Substitutions in a Minibinder Directed at PemK

The target was the bacterial growth inhibitor PemK.

Target sequence: MGLSQYDVCLVQLDPTVGKEIKKTRPCLILSPDEMNEFSHTIIIAPMTTKDHLEIPTRIRTKFQKKIGWIALDQLGSIDKRRITKTLGAINRTCISKIKAVLKEMLID

Starting binder sequence: GLTLVRVNVRARKEGDNWRVALYFKYIEDKDGKPALKFAGQYVTAKTKEEAEKKVNDAIDKALKKSGSDSVIVKTKSGNELVVSKAKVKIDN

Here is the predicted structure of the unmutated complex.
């Protein structure tokens, strides 16, 4: 399974301990391709359908004909074995906005 | 506890309005396990002065929520100011 930076993937969230209720959520891959290839963990941000038009850490995007928000304020690392499927790249017009927000959160 | 440690302020004029993005960085310590938490807010106003008021109101609210008396405010130029109830100004 190829994991590219800025691909959308389905990530299996941890079930409640003692009960196997498997849920998947769409997440954007933020880690660079070499980390995705060689590391056991990758960096992702979850995507949500909740409207966040006035929140600068949430980026609105249209993916597979659906409107969603990339929640960069909730970025984190996961074991890449929790990725069950990849769904293709995000629209390239979103990438510059994603980079600008990550710069404000992590660099500046 | 929740400590507000930094706010990055990014203002721009868009058409007839001022739009300001606020990027909040917190330290949340639960049971001796500190972690960074991030939040964001836009404010929009028709004048620079109104935008400044909304920015300062938002920072004051965030300080009150965290119980912090001061916060580092970082502007687009990269200057860092320690702000305790001081007014942030938007420069041209």
């Amino acid at each position: 399974m190829g994991l590219s930076q800025y691909d959308v993937c389905l990530v299996q969230l941890d079930p409640t301990v003692g009960k196997e209720i498997k849920k998947t959520r769409p997440c954007l891959i933020l880690s660079p391709d070499e980390m995705n290839e060689f590391s056991h963990t990758i960096i992702i941000a979850p995507m949500t359908t909740k409207d966040h038009l006035e929140i600068p850490t949430r980026i609105r995007t249209k993916f597979q004909k659906k409107i969603g928000w990339i929640a960069l304020d909730q970025l984190g690392s996961i074991d890449k074995r929790r990725i069950t499927k990849t769904l293709g790249a995000i629209n390239r017009t979103c990438i510059s906005k994603i980079k600008a927000v990550l710069k404000e959160m992590l660099i500046d | 506890g929740l400590t507000l440690v930094r706010v990055n302020v990014r203002a721009r004029k868009e058409g007839d309005n001022w739009r300001v993005a606020l990027y909040f960085k917190y330290i949340e310590d639960k049971d001796g396990k500190p972690a960074l938490k991030f939040a964001g807010q836009y404010v929009t106003a028709k004048t620079k002065e109104e935008a400044e008021k909304k920015v300062n109101d938002a920072i004051d609210k965030a300080l009150k929520k965290s119980g912090s008396d001061s916060v580092i405010v970082k502007t687009k130029s990269g200057n860092e100011l320690v702000v305790s109830k001081a007014k942030v100004k938007i420069d041209n």

All structures and binding outcomes described here came from computation rather than measurement.

With D91S in place, the binder was predicted to outperform the starting design. Position 91 lay in a loop near the binder's C-terminus, and neither aspartate nor serine made a lasting contact with the target. The substitution removed a negative charge, but the contacts did not explain the gain. This variant became the parent.

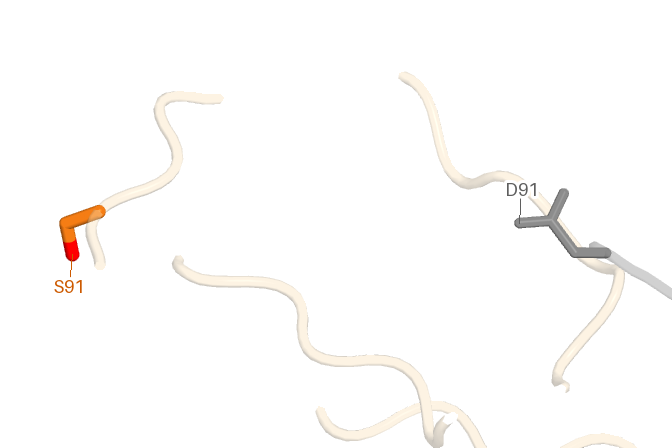
D91S, with the old binder laid onto the new pose and no target residue near enough to draw; in the close-ups, old side chains are gray, new ones orange and target residues blue. In every panel, a dashed line is a polar contact in that particular model; a bond that most other predictions lack is treated as absent in the text.

For the R19Y/Q41K variant, predicted binding deteriorated. R19, on the binder's second strand, had formed a salt bridge with target E54, whereas the uncharged tyrosine found no stable partner. On the third strand, K41 only grazed target P56, as Q41 had. The lost charge pair was the likelier cause, although the two substitutions were not tested separately.

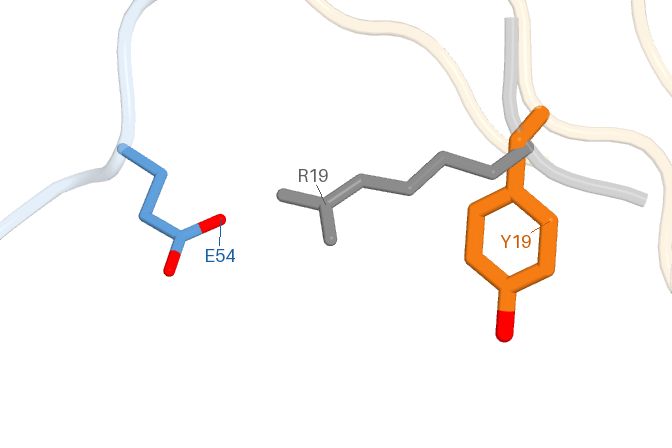
R19Y beside target E54.

Predicted affinity following A21M was lower than that of the parent. A21, on the second strand, had rested against P56 in a target loop, and with methionine there the binder could not be placed reliably. Alanine lets a strand approach a proline ring closely, so the longer side chain probably lacked room.

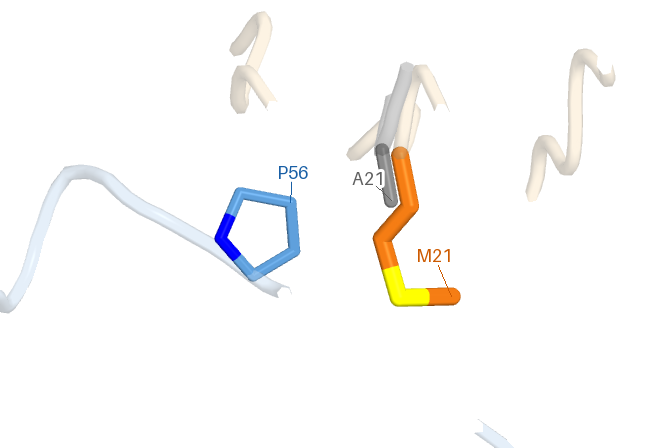
A21M beside target P56.

With Y23H/K74R in place, the binder was predicted to fall far short of the parent. Y23, on the second strand, had packed against P56 and T57 in the target loop and E104 in a target helix. K74, on the fourth strand, had only brushed the target's terminal residue, D108. The variant had no dependable bound structure. A smaller, more polar histidine may have been unable to span loop and helix, but a contribution from R74 could not be excluded.

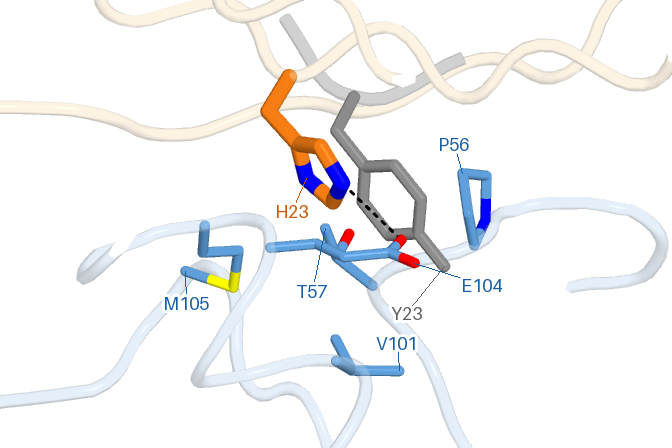
Y23H among target P56, T57, V101, E104 and M105.

For the Y42N variant, modelled binding weakened. Y42, on the third strand, had lain across target E54, I55 and P56, while asparagine reached only P56. The broad face of an aromatic ring appeared to cover this loop in a way that a short amide could not.

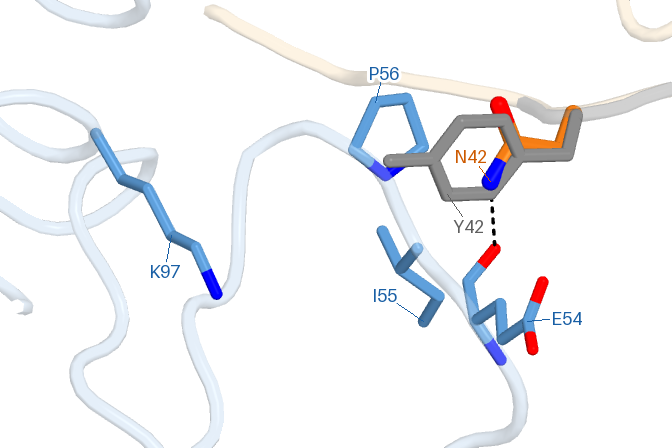
Y42N with target E54, I55, P56 and K97.

Affinity following R6W/R19E was computed to be lower. R6, on the first strand, had made marginal contact with target D108, and R19 had paired with target E54. No reliable pose emerged for the variant. Glutamate at position 19 would have replaced attraction to E54 with repulsion, consistent with the earlier loss when R19 was replaced, though the bulky tryptophan may also have interfered.

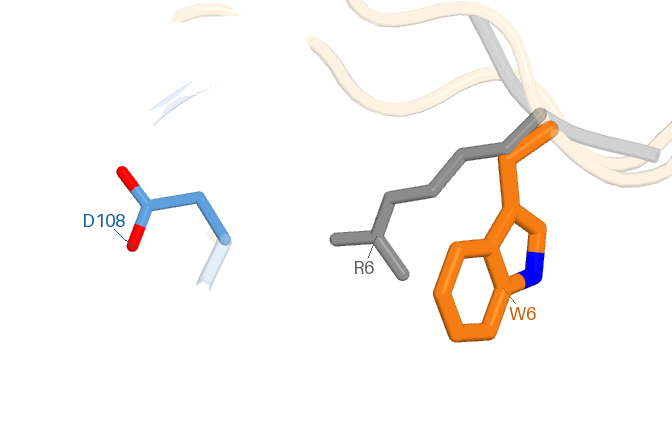
R6W beside target D108.

With P34L/D69S in place, the binder roughly matched the parent in the predictions. Position 34 on the third strand and position 69 in a loop had no persistent target contacts before or after substitution, which fitted the neutral result. The parent was retained.

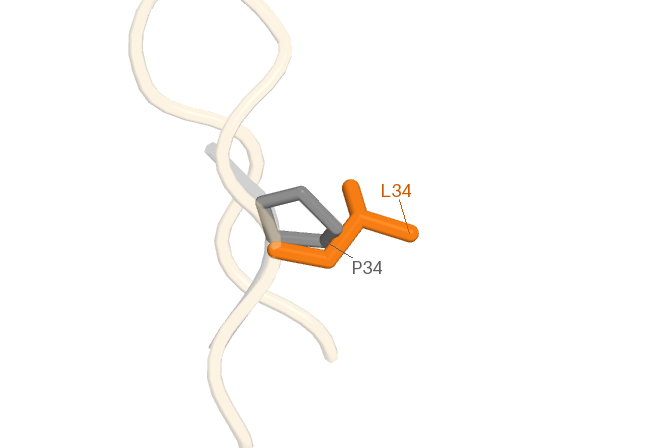
P34L, with no target residue near enough to draw.

For the F38N/K74R variant, predicted binding deteriorated sharply. F38, on the third strand, had packed against target D73 and the helix residues M105 and L106, while K74 had made only its glancing contact with D108. The variant's position on the target was uncertain. Methionine and leucine offer a nonpolar surface well suited to a phenyl ring and poorly suited to asparagine. However, K74R was present in this large loss as well as the one involving Y23H, so neither could be assigned to the aromatic position alone.

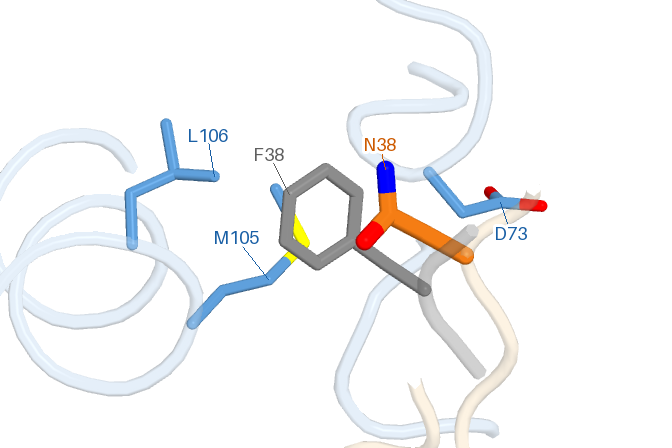
F38N with target D73, M105 and L106.

Predicted affinity following K25R/K74N was higher. K25, on the second strand, had packed against target M105 and hydrogen-bonded to its backbone. R25 bonded to the backbones of both M105 and D108, while N74 gave up the faint contact that lysine had made with D108. Arginine's guanidinium group can donate hydrogen bonds in several directions, which plausibly suited the backbone oxygens at the end of the target helix. The gain belonged to the pair, and both substitutions passed into the new parent.

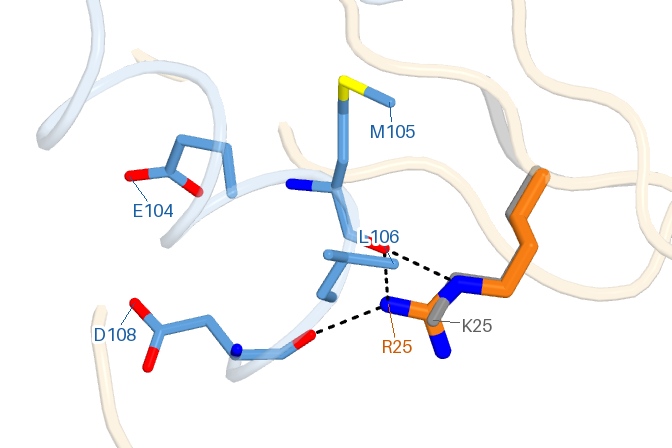
K25R with target E104, M105, L106 and D108.

With L22F/R25W in place, the binder was expected to perform far worse than this parent. Both positions lay on the second strand, where L22 had scarcely reached target P56 and R25 had bonded to the backbones of M105 and D108. The variant yielded no trustworthy pose. Tryptophan lacks the charge and flexible reach of lysine and arginine, and probably could not maintain those bonds. The added bulk of F22 may also have disturbed the binder.

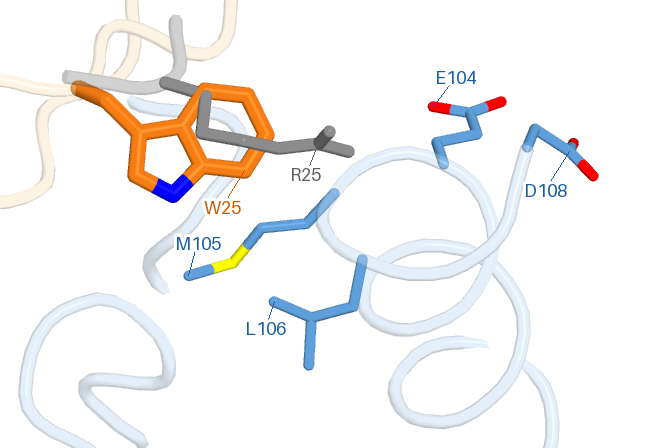
R25W with target E104, M105, L106 and D108.

For the N8Y variant, computed binding fell steeply. N8, on the first strand, had hydrogen-bonded to both the backbone and the side chain of target E104, and tyrosine left the binding arrangement unresolved. Because this substitution was made alone, it showed that position 8 was sensitive. A compact amide apparently fitted against the helix end where a large ring did not.

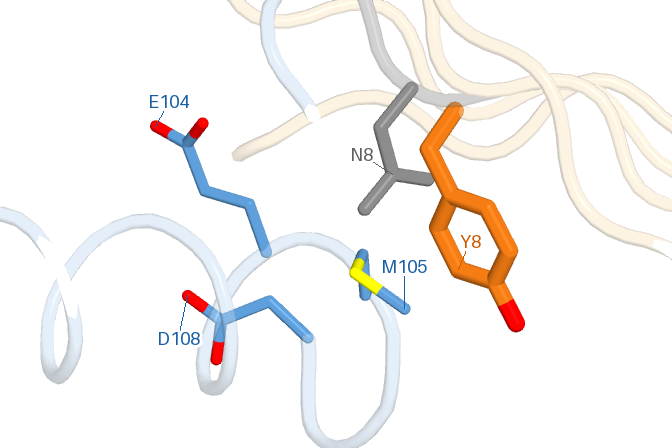
N8Y with target E104, M105 and D108.

Affinity following Y42R was predicted to be lower. Arginine kept the tyrosine's packing against target E54 and P56 and added a salt bridge with E54, but it lost I55. Together with Y42N, this suggested that covering the loop, including its isoleucine, mattered more at this position than pairing with its charge.

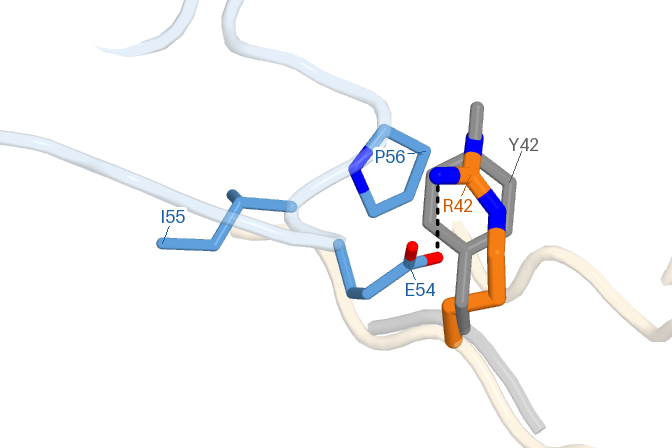
Y42R with target E54, I55 and P56.

With N8E/Q41R in place, the modelled binder greatly underperformed the parent. N8 had bonded to target E104 and Q41 had lightly touched P56, but the variant could not be positioned with confidence. Glutamate cannot donate the hydrogen bonds that asparagine does, and its charge would be expected to repel target E104 and D108. The share due to R41 was unknown.

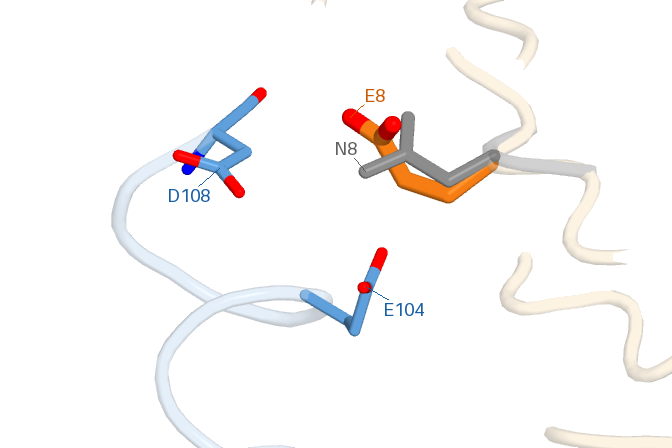
N8E beside target E104 and D108.

For the Y23I/Q41R variant, binding was predicted to worsen greatly. I23 retained the tyrosine's contacts with target P56, T57 and E104 and also reached M105, while R41 remained at the fringe of P56. Elsewhere, binder N8 lost its hydrogen bond to the E104 side chain, and R10, also on the first strand, lost its salt bridge with D108. The branched isoleucine may have seated the binder differently from a flat ring, weakening the polar contacts nearby. Q41R again prevented a firm attribution.

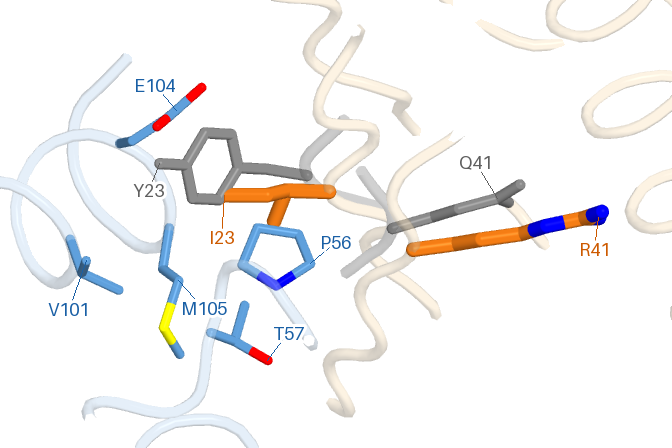
Y23I/Q41R with target P56, T57, V101, E104 and M105.

Computed affinity following N8K/A39V was much lower. In place of the asparagine's bonds to target E104, K8 packed against that residue, formed a salt bridge with it and bonded to the backbones of E104 and I107. On the third strand, V39 lost the slight contacts of alanine with target T57 and D73. Around target D108, binder R6 and R25 exchanged backbone hydrogen bonds for salt bridges, and R10 lost its salt bridge. The long lysine may have upset this network despite its complementary charge, although valine could also have been responsible.

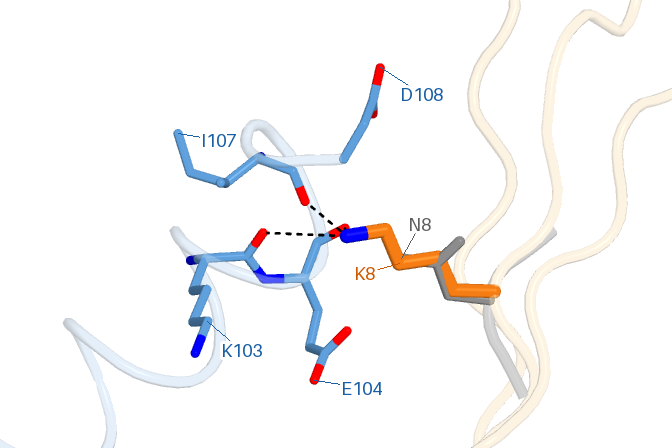
N8K with target K103, E104, I107 and D108.

With Y42F/S77D in place, the binder was predicted to surpass the parent. F42 preserved the packing against target E54, I55 and P56, suggesting that the tyrosine hydroxyl was dispensable. In a binder loop, D77 lost the weak contact of serine with target D108. Elsewhere, N8 gained a bond to the D108 backbone, R10 packed against D108, and Y23 gained a hydrogen bond to E104. In exchange, N8 lost its bond to the E104 side chain and R10 its salt bridge with E104. Neither substitution could be credited alone, and both were kept.

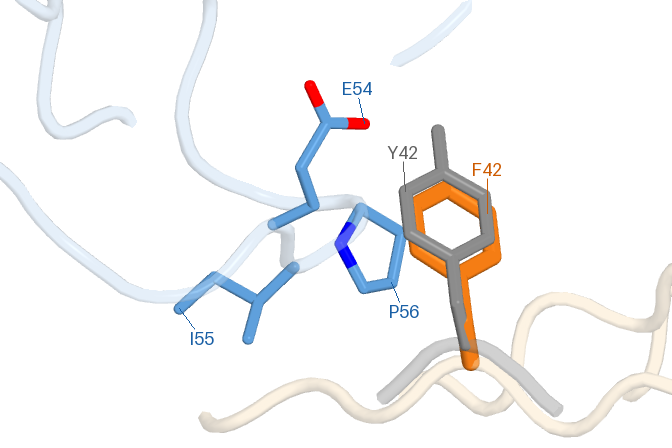
Y42F with target E54, I55 and P56.

This variant was the best design overall and carried K25R/Y42F/K74N/S77D/D91S. It was predicted to bind far better than the starting design, with a confidently modelled interface.

Final binder sequence: GLTLVRVNVRARKEGDNWRVALYFRYIEDKDGKPALKFAGQFVTAKTKEEAEKKVNDAIDKALKKSGSDSVIVNTKDGNELVVSKAKVKISN

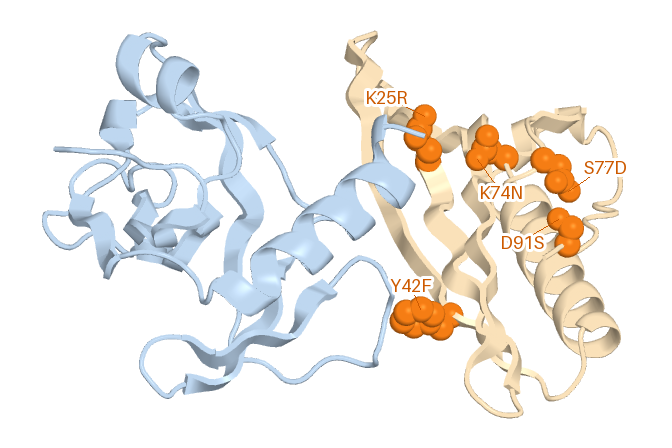
The final complex, with the target in pale blue, the binder in pale orange and side chains that differ from the start as orange spheres.

The predictions favored a binder whose strands covered two neighboring parts of PemK. Against the target loop from E54 to T57, they favored a small alanine at binder position 21, an aromatic ring at 42 and an arginine at 19 to pair with E54. Binder Y23 bridged this loop and the target helix, and F38 covered target D73, M105 and L106. The support for R19, Y23 and F38 came from their contacts and from paired substitutions, so it was less direct.

At the target's acidic C-terminal end, from E104 to D108, the predictions favored hydrogen-bond donors, especially ones able to reach the backbone. These were a compact asparagine at binder position 8 and arginines at 6, 10 and 25, with R10 also forming a salt bridge to D108. Changes to avoid were added bulk at 21, loss of the aromatic rings at 23, 38 and 42, a bulky ring at 8 or 25, and acidic side chains facing target E54 or E104. A new salt bridge did not ensure better predicted binding when it came at the cost of existing packing or hydrogen bonds.